# Designing a minibinder against a DUF4142 protein

The target is a DUF4142 domain-containing protein from Cytophagales.

Target sequence: MKTSTAGTLLLAACLLTACGNDAKDKAQEQNEARIDKQATAMSDDAKKEAKQVAGYMVDLFSMGLTEYELSKIALQKATNPEVRSYAQQAMNAHQQSEKSLRDAARQLNVTLPAGLSDDGEDRVSELQNTKAGTAFDIQYLKEMGTVNNKTIDLAKDLRDDAPTDQVRDIAKKILADDNTHKDRAKQLKNVLE

Starting binder: MRSRRDYRDASRDERERRRNDPLFRLLLELIFALLALRNGENPPERRAKVQDIIRKIAEYLSQ

Modelled complex:
């Protein structure tokens, strides 16, 4: 009886907490609050642009986590050797960009997401539930294409608005890598369809 | 009525103009240099960066 009542209250609290803000949104909320607090004397336009730049870094990192988790599933579940090779290369590129983004964010005091966004979780769950075989391989490549397109747009924005050469160079590298991955994913998908 | 794409294009042109403004770029750099400062002890490089940006702003405004 005491255990059941305490268990019920704990479960309700966990459910309310689990229904909280998206990890991407939580990170950006902290960044915007920090900019408002520490740059109070700056113009509203400059603060708005700084928030946008932090948002590009947050969103770009979030997309990278999604690419990594999708590719991790494909490395284990894809049957086509070229799809597995593509997944391994995507994971390697992400590990390099993750390290670079974390280093830059630490230096700029920008908070990055602690985990997948809700969109990222949904994409990962959908791919996990797809039956192994050619349909799985095609679905993985389609999802990677969608995420690559969003990443390319974010990387262009961050490149153009980068506050430092370090951030600009990171954005340029991600842009080049994701363009390459997008082209290869399209080629593999065309062969399998 | 303008489409969402048309409105975004006009807003992007305004952002691009600000992005190319040397003073605006210095102010943006200053915000992130200030964010990099932590409570307590900071490496001298962080304070030097803030001071350097402020000097550049002062030089720009004195033209």
């Amino acid at each position: 009886m005491k255990t059941s009542t305490a268990g019920t209250l704990l479960l309700a609290a966990c459910l309310l907490t689990a229904c909280g803000n998206d990890a991407k949104d939580k990170a950006q909320e902290q960044n915007e609050a920090r900019i408002d607090k520490q740059a109070t004397a700056m113009s509203d336009d400059a603060k708005k642009e700084a928030k946008q730049v932090a948002g590009y870094m947050v969103d770009l990192f979030s997309m990278g986590l999604t690419e990594y988790e999708l590719s991790k599933i494909a490395l284990q579940k894809a049957t086509n050797p070229e799809v597995r090779s593509y997944a391994q290369q995507a994971m390697n590129a992400h590990q390099q960009s993750e390290k670079s983004l974390r280093d830059a964010a630490r230096q700029l005091n920008v908070t990055l997401p602690a985990g997948l966004s809700d969109d990222g979780e949904d994409r990962v769950s959908e791919l996990q539930n797809t039956k192994a075989g050619t349909a799985f391989d095609i679905q993985y490549l389609k999802e990677m294409g969608t995420v690559n397109n969003k990443t390319i747009d974010l990387a262009k924005d961050l490149r153009d608005d980068a506050p430092t050469d370090q951030v600009r160079d990171i954005a340029k590298k991600i842009l080049a890598d994701d363009n390459t991955h997008k082209d290869r994913a399209k080629q593999l998908k065309n062969v399998l369809e | 009525m303008r489409s969402r794409r048309d409105y975004r294009d006009a807003s992007r042109d305004e952002r691009e103009r600000r992005r190319n403004d040397p003073l605006f770029r210095l102010l943006l750099e200053l915000i992130f240099a200030l964010l990099a400062l932590r409570n307590g002890e900071n490496p001298p490089e962080r304070r030097a960066k803030v001071q350097d940006i402020i000097r550049k702003i002062a030089e720009y405004l004195s033209q």

All structures and binding effects here are computed predictions, not measurements.

## 1. R15H and L37N

Binder R15 grazes target E49, and binder L37 grazes target Q38 and N109. Mutating them to histidine and asparagine is predicted to disfavor complex formation, so the starting binder remains the best design so far.

H15 only brushes the target, and N37 has no lasting contact. Elsewhere, the binder loses some packing on target M42 and K47 and a hydrogen bond to the backbone of target R106. These indirect losses may explain the decline.

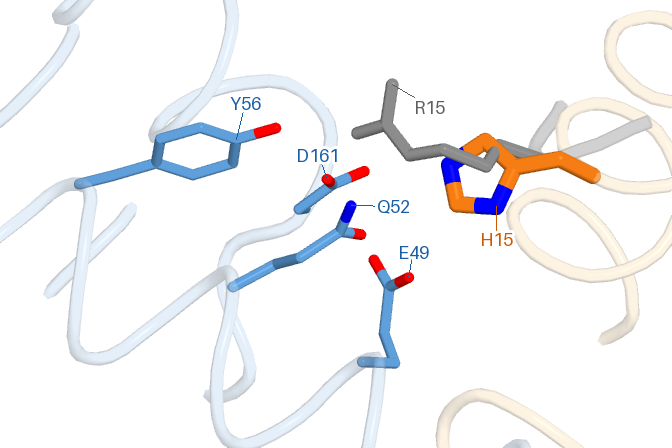
R15H beside target E49, Q52, Y56 and D161, with the old side chain gray, the new one orange and target residues blue. Each close-up shows one of several predicted models, with close polar atoms joined by dashes; the text counts only contacts that most of the models share.

## 2. F32W and L37T

Binder F32 rests in a nonpolar patch of target A50, V53, L108, V110 and P163, while binder L37 is peripheral. The computed verdict on F32W with L37T is reduced binding.

W32 reaches the same partners, but binder L28 shifts from target A50 to A46, and binder R38 leaves target N109. The larger ring may disturb how the helix sits, although T37 could also contribute.

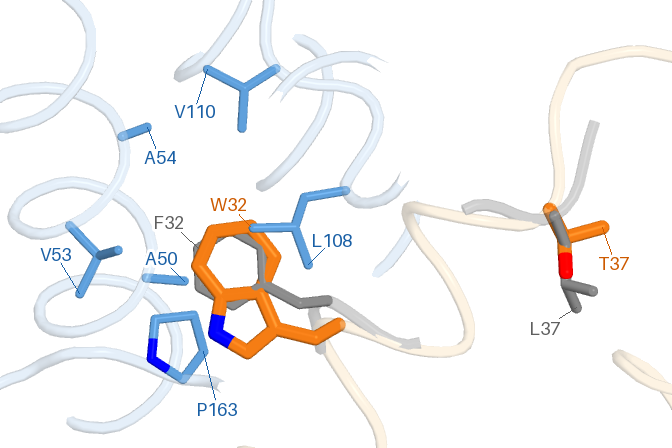
F32W and L37T, with target A50, V53, L108, V110 and P163.

## 3. R15N and L28M

Binder R15 lies at the edge of target E49, and binder L28 presses against target E49 and A50. Placed in the best design so far, R15N and L28M shift predicted binding unfavorably.

The model cannot place this candidate reliably, so no contacts explain the result. One possibility is that the longer, more flexible methionine fits poorly.

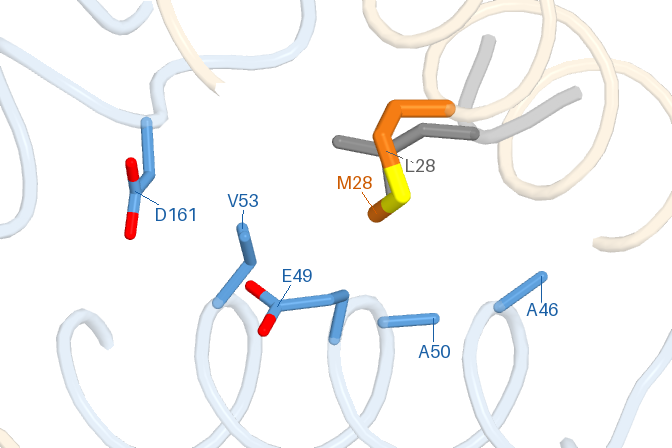
L28M near target A46, E49, A50 and V53.

## 4. I31W and R38D

Binder I31 nestles among target A39, M42, A46, K47 and A50. Binder R38 touches target N109 and hydrogen-bonds to the backbone of target R106. With I31W and R38D, predicted affinity is flagged as sharply down.

No dependable arrangement emerges. Tryptophan is probably too bulky for this enclosed site, and aspartate cannot replace arginine as a hydrogen-bond donor.

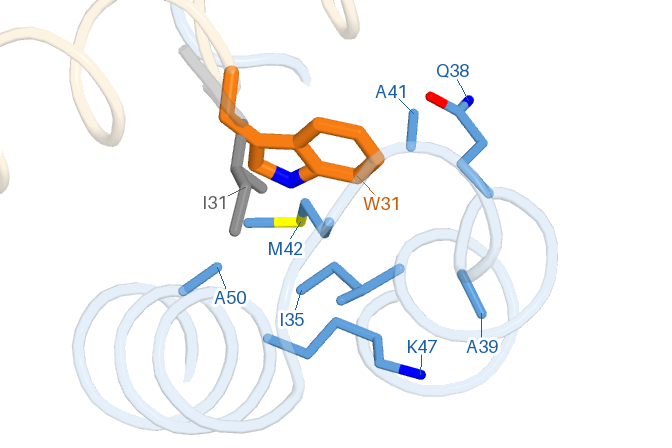
I31W among target I35, A39, M42, K47 and A50.

## 5. R18L and L30I

Binder R18 skims target D45 and E49, and binder L30 leans on target M42. Built from the best design so far, the R18L and L30I variant is the weaker binder in the prediction.

Its placement is uncertain. Removing a positive charge near two acidic residues could hurt, as could changing the side-chain branching beside the methionine.

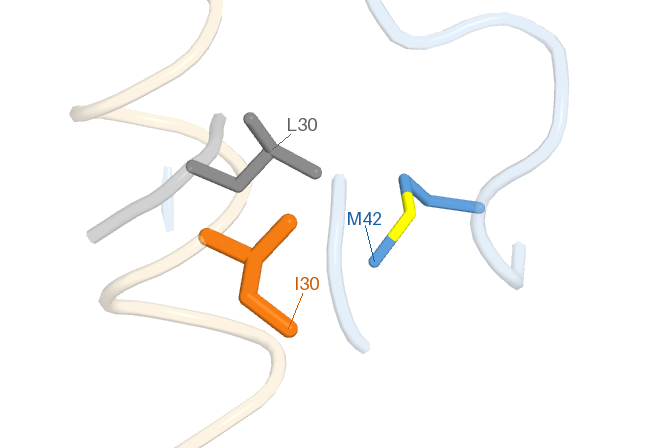
L30I beside target M42.

## 6. I31K and R38K

Binder I31 occupies the site around target M42, A46 and A50, while binder R38 reaches target R106 and N109. In the model, lysine at both positions strongly disfavors complex formation.

There is no trustworthy structure to inspect. A likely cost is burying K31, whose charge would have to shed water to sit among mostly nonpolar groups.

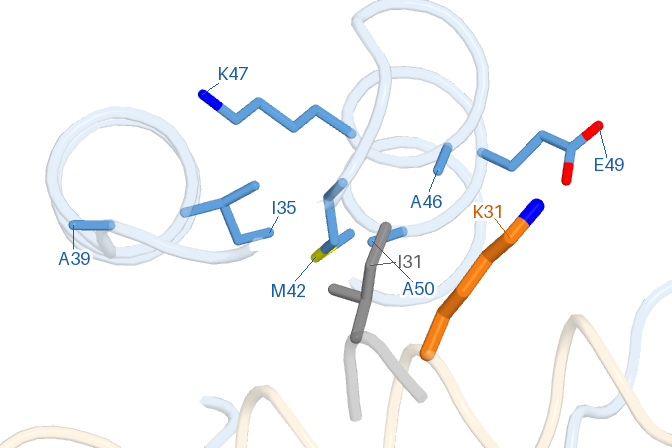
I31K among target A39, M42, A46, K47 and A50.

## 7. L28T and E29F

Binder L28 contacts target E49 and A50, and binder E29 just reaches target P163. The predicted verdict on L28T with E29F is greatly reduced binding.

The complex is too uncertain to assign contacts. Threonine may put a hydroxyl where a hydrocarbon fits better, and phenylalanine may crowd the target loop around P163.

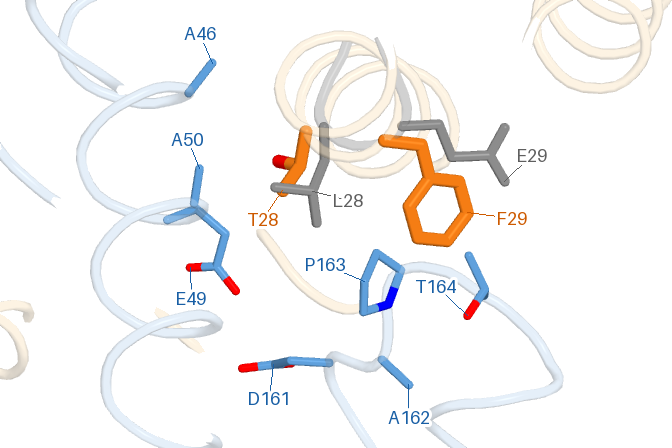
L28T and E29F near target E49, A50, A162 and P163.

## 8. R8E and L35E

Binder R8, in a loop, has no stable partner. Binder L35 lies against target R34 and I35, and its backbone hydrogen-bonds to target N109. Introducing R8E and L35E moves computed binding in the unfavorable direction.

The model settles on no clear binding mode. Glutamate may cover target I35 poorly, and added negative charge may be unwelcome on this acid-rich face.

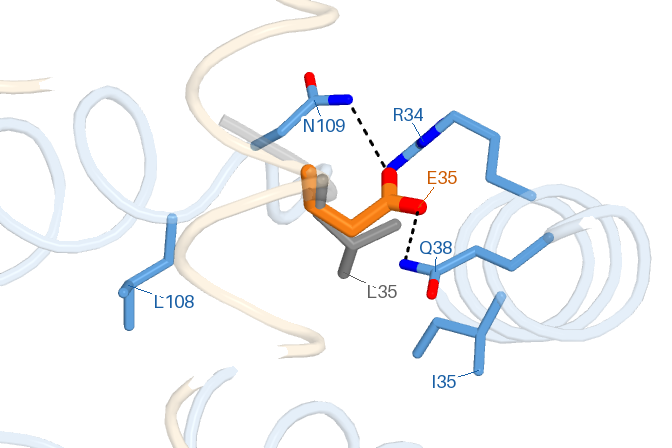
L35E near target R34, I35, Q38 and N109.

## 9. L28E and I31D

Binder L28 and I31 sit a helical turn apart and share target A50, with L28 also touching target E49. Expected affinity falls steeply with L28E and I31D.

This candidate cannot be positioned with confidence. Two carboxylates probably pay heavily for burial, and target E49 may repel binder E28.

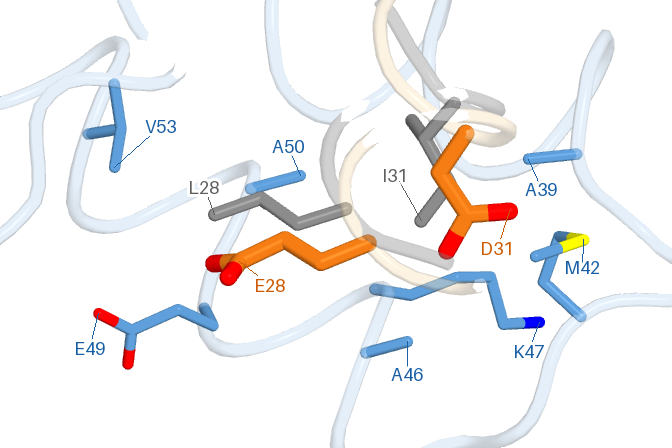
I31D and L28E laid onto the earlier design's pose, with target M42, A46, E49 and A50.

## 10. R15A and R38K

Binder R15 lightly touches target E49, while binder R38 engages target N109 and the R106 backbone. The variant carrying R15A and R38K is predicted to bind more weakly than the best design so far.

Neither new residue holds a contact. Lysine preserves charge, so arginine's reach and hydrogen-bonding geometry may matter here, though R15A could share the blame.

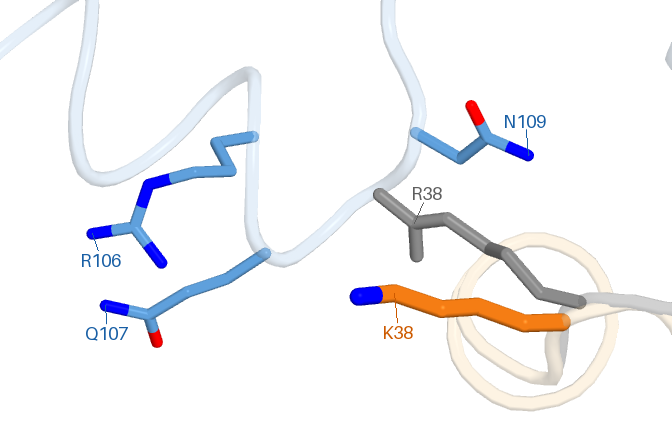
R38K beside target R106, Q107 and N109.

## 11. F24D and F32M

Binder F24 covers target D45, A46 and E49, and binder F32 fills the patch around target V53 and L108. Together, F24D and F32M are expected to heavily disfavor complex formation.

The modeled geometry is unreliable. Aspartate would face two acidic side chains, and methionine lacks the broad face of a ring, so either could be costly.

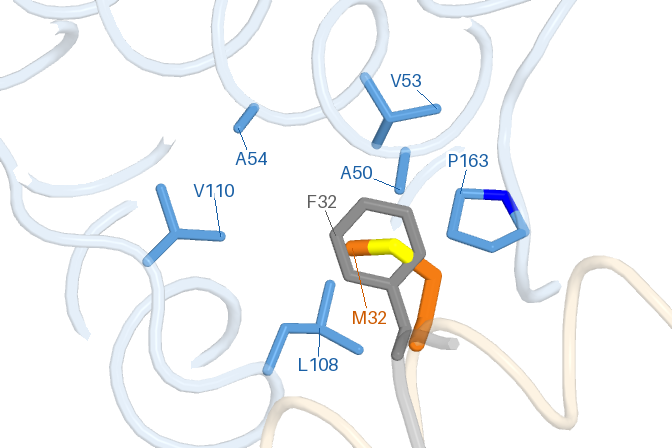
F32M among target A50, V53, L108, V110 and P163.

## 12. L28V and I31V

Binder L28 meets target E49 and A50, while binder I31 meets target A39, M42, A46, K47 and A50. The computed verdict on two valines is improved binding, and this candidate becomes the best design so far.

V28 keeps its partners, and V31 trades target A39 and K47 for I35. Binder L34 gains target M42, binder N39 gains target N109, and binder R38 moves from target R106 and N109 to Q38. Smaller nonpolar side chains may let the helix settle more snugly, but neither mutation is tested alone.

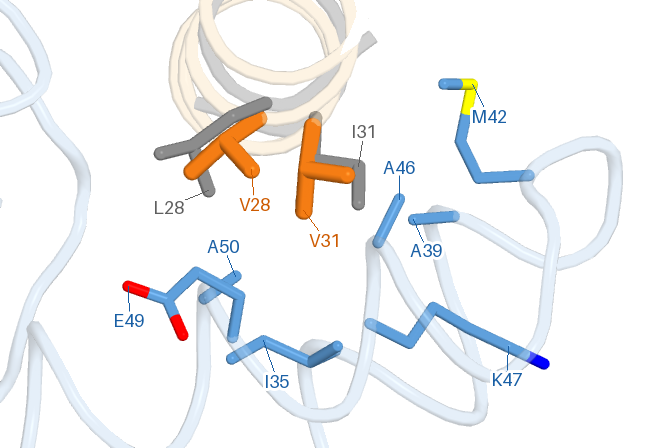
I31V and L28V among target I35, M42, A46, E49 and A50.

## 13. F24W and N39H

Binder F24 spans target D45, A46 and E49, and binder N39 now touches target N109. Added to the best design so far, F24W and N39H shift modeled binding unfavorably.

W24 finds no new partners, H39 loses its hold on the target, and binder R38 leaves target Q38. Histidine may fit this end of the helix poorly, although a cost from tryptophan remains possible.

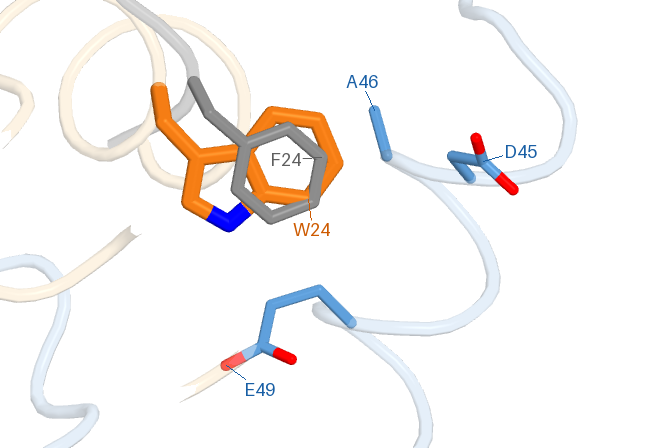
F24W beside target D45, A46 and E49.

## 14. L34F and R38N

Binder L34 rests on target M42, and binder R38 on target Q38. With L34F and R38N, predicted affinity is about flat, and the mutations are not kept.

Both replacements retain those partners. The positions appear tolerant in this background, unless opposing effects cancel.

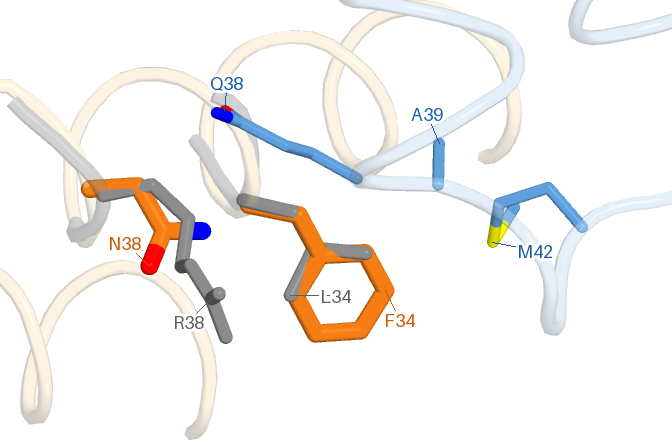
L34F and R38N near target Q38, A39 and M42.

## 15. L30T and R46E

Binder L30 contacts target M42, while binder R46, on the third helix, brushes target Q107. The L30T and R46E variant is computed to be a much weaker binder than the best design so far.

T30 still touches target M42. Binder V31 and L34 gain target A39, while binder N39 loses target N109. These modest changes do not explain so large a drop. Threonine's polarity and low helix propensity, or the charge reversal, might contribute.

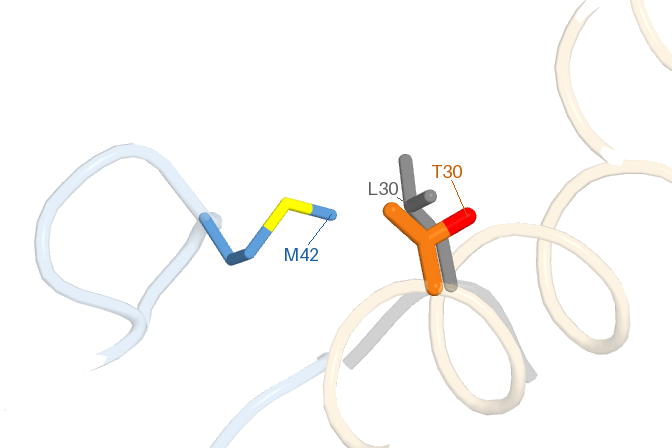
L30T beside target M42.

## 16. R8F and N39S

Binder R8 has no persistent contact, and binder N39 sits against target N109. R8F with N39S is predicted to favor complex formation, and both are carried forward alongside the valines.

F8 lies against target K48 and E49, and S39 retains target N109. Binder R5 gains a salt bridge to target D25 and contact with Q28, though it also approaches the like-charged K24. The ring may anchor the loop on the hydrocarbon stems of charged side chains, but its effect cannot be separated from the serine's.

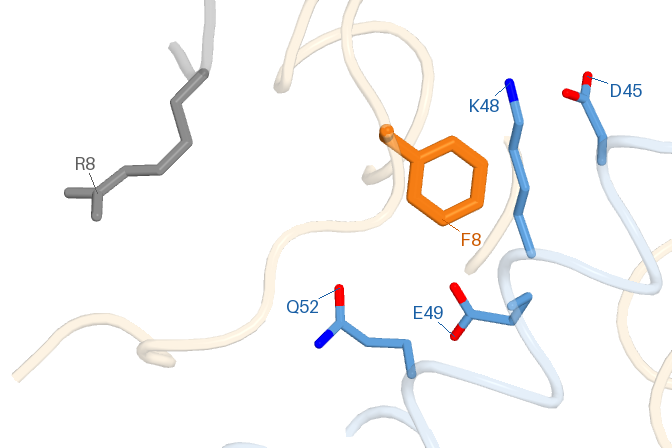
R8F near target D45, K48, E49 and Q52, with the old binder laid onto the new pose.

## 17. F8W and R18H

Binder F8 covers target K48 and E49, and binder R18 now forms a salt bridge with target D45. The predicted verdict on F8W with R18H is essentially unchanged binding, so neither is adopted.

W8 touches target D45 and K48 and hydrogen-bonds to E49. H18 replaces the salt bridge with a hydrogen bond. These may be roughly even exchanges.

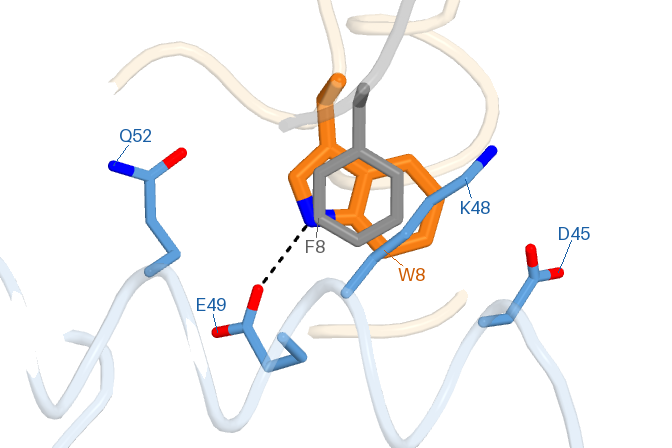
F8W near target D45, K48, E49 and Q52.

## The final design

The best design overall is candidate 16, carrying R8F, L28V, I31V and N39S. It is predicted to bind far better than the starting binder, and its interface is modeled with confidence.

Final sequence: MRSRRDYFDASRDERERRRNDPLFRLLVELVFALLALRSGENPPERRAKVQDIIRKIAEYLSQ

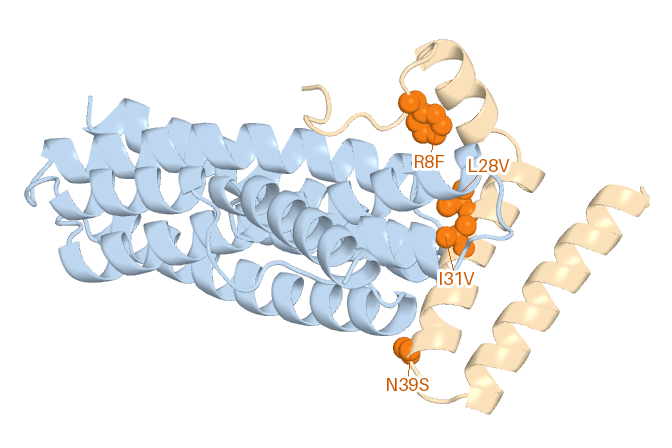
The whole final complex, with the target pale blue, the binder pale orange and side chains that differ from the start as orange spheres.

## What this target wants

The predictions favor a nonpolar face on the binder's second helix, although paired mutations make each position's preference an inference. Binder positions 28 and 31 suit compact valines against the target helix bearing A46, E49 and A50. Phenylalanine suits position 24, over target D45, A46 and E49, and position 32, in the patch around target V53, L108, V110 and P163. Binder leucines 27, 30 and 34 surround target M42, and binder L35 covers target R34 and I35.

Around this core, the predictions favor an aromatic residue at binder position 8 against target K48 and E49, and a small polar one at 39 beside target N109. Binder arginines 5, 15, 18 and 19 pair with acidic target residues, including D25, D45, E49 and D161.

They argue against charge or bulk at binder position 31, polar side chains at 28 and 30, and acidic ones at 24 and 35. Enlarging binder F24 or F32 to tryptophan gives neither position new partners, and both candidates that try it are predicted to bind more weakly.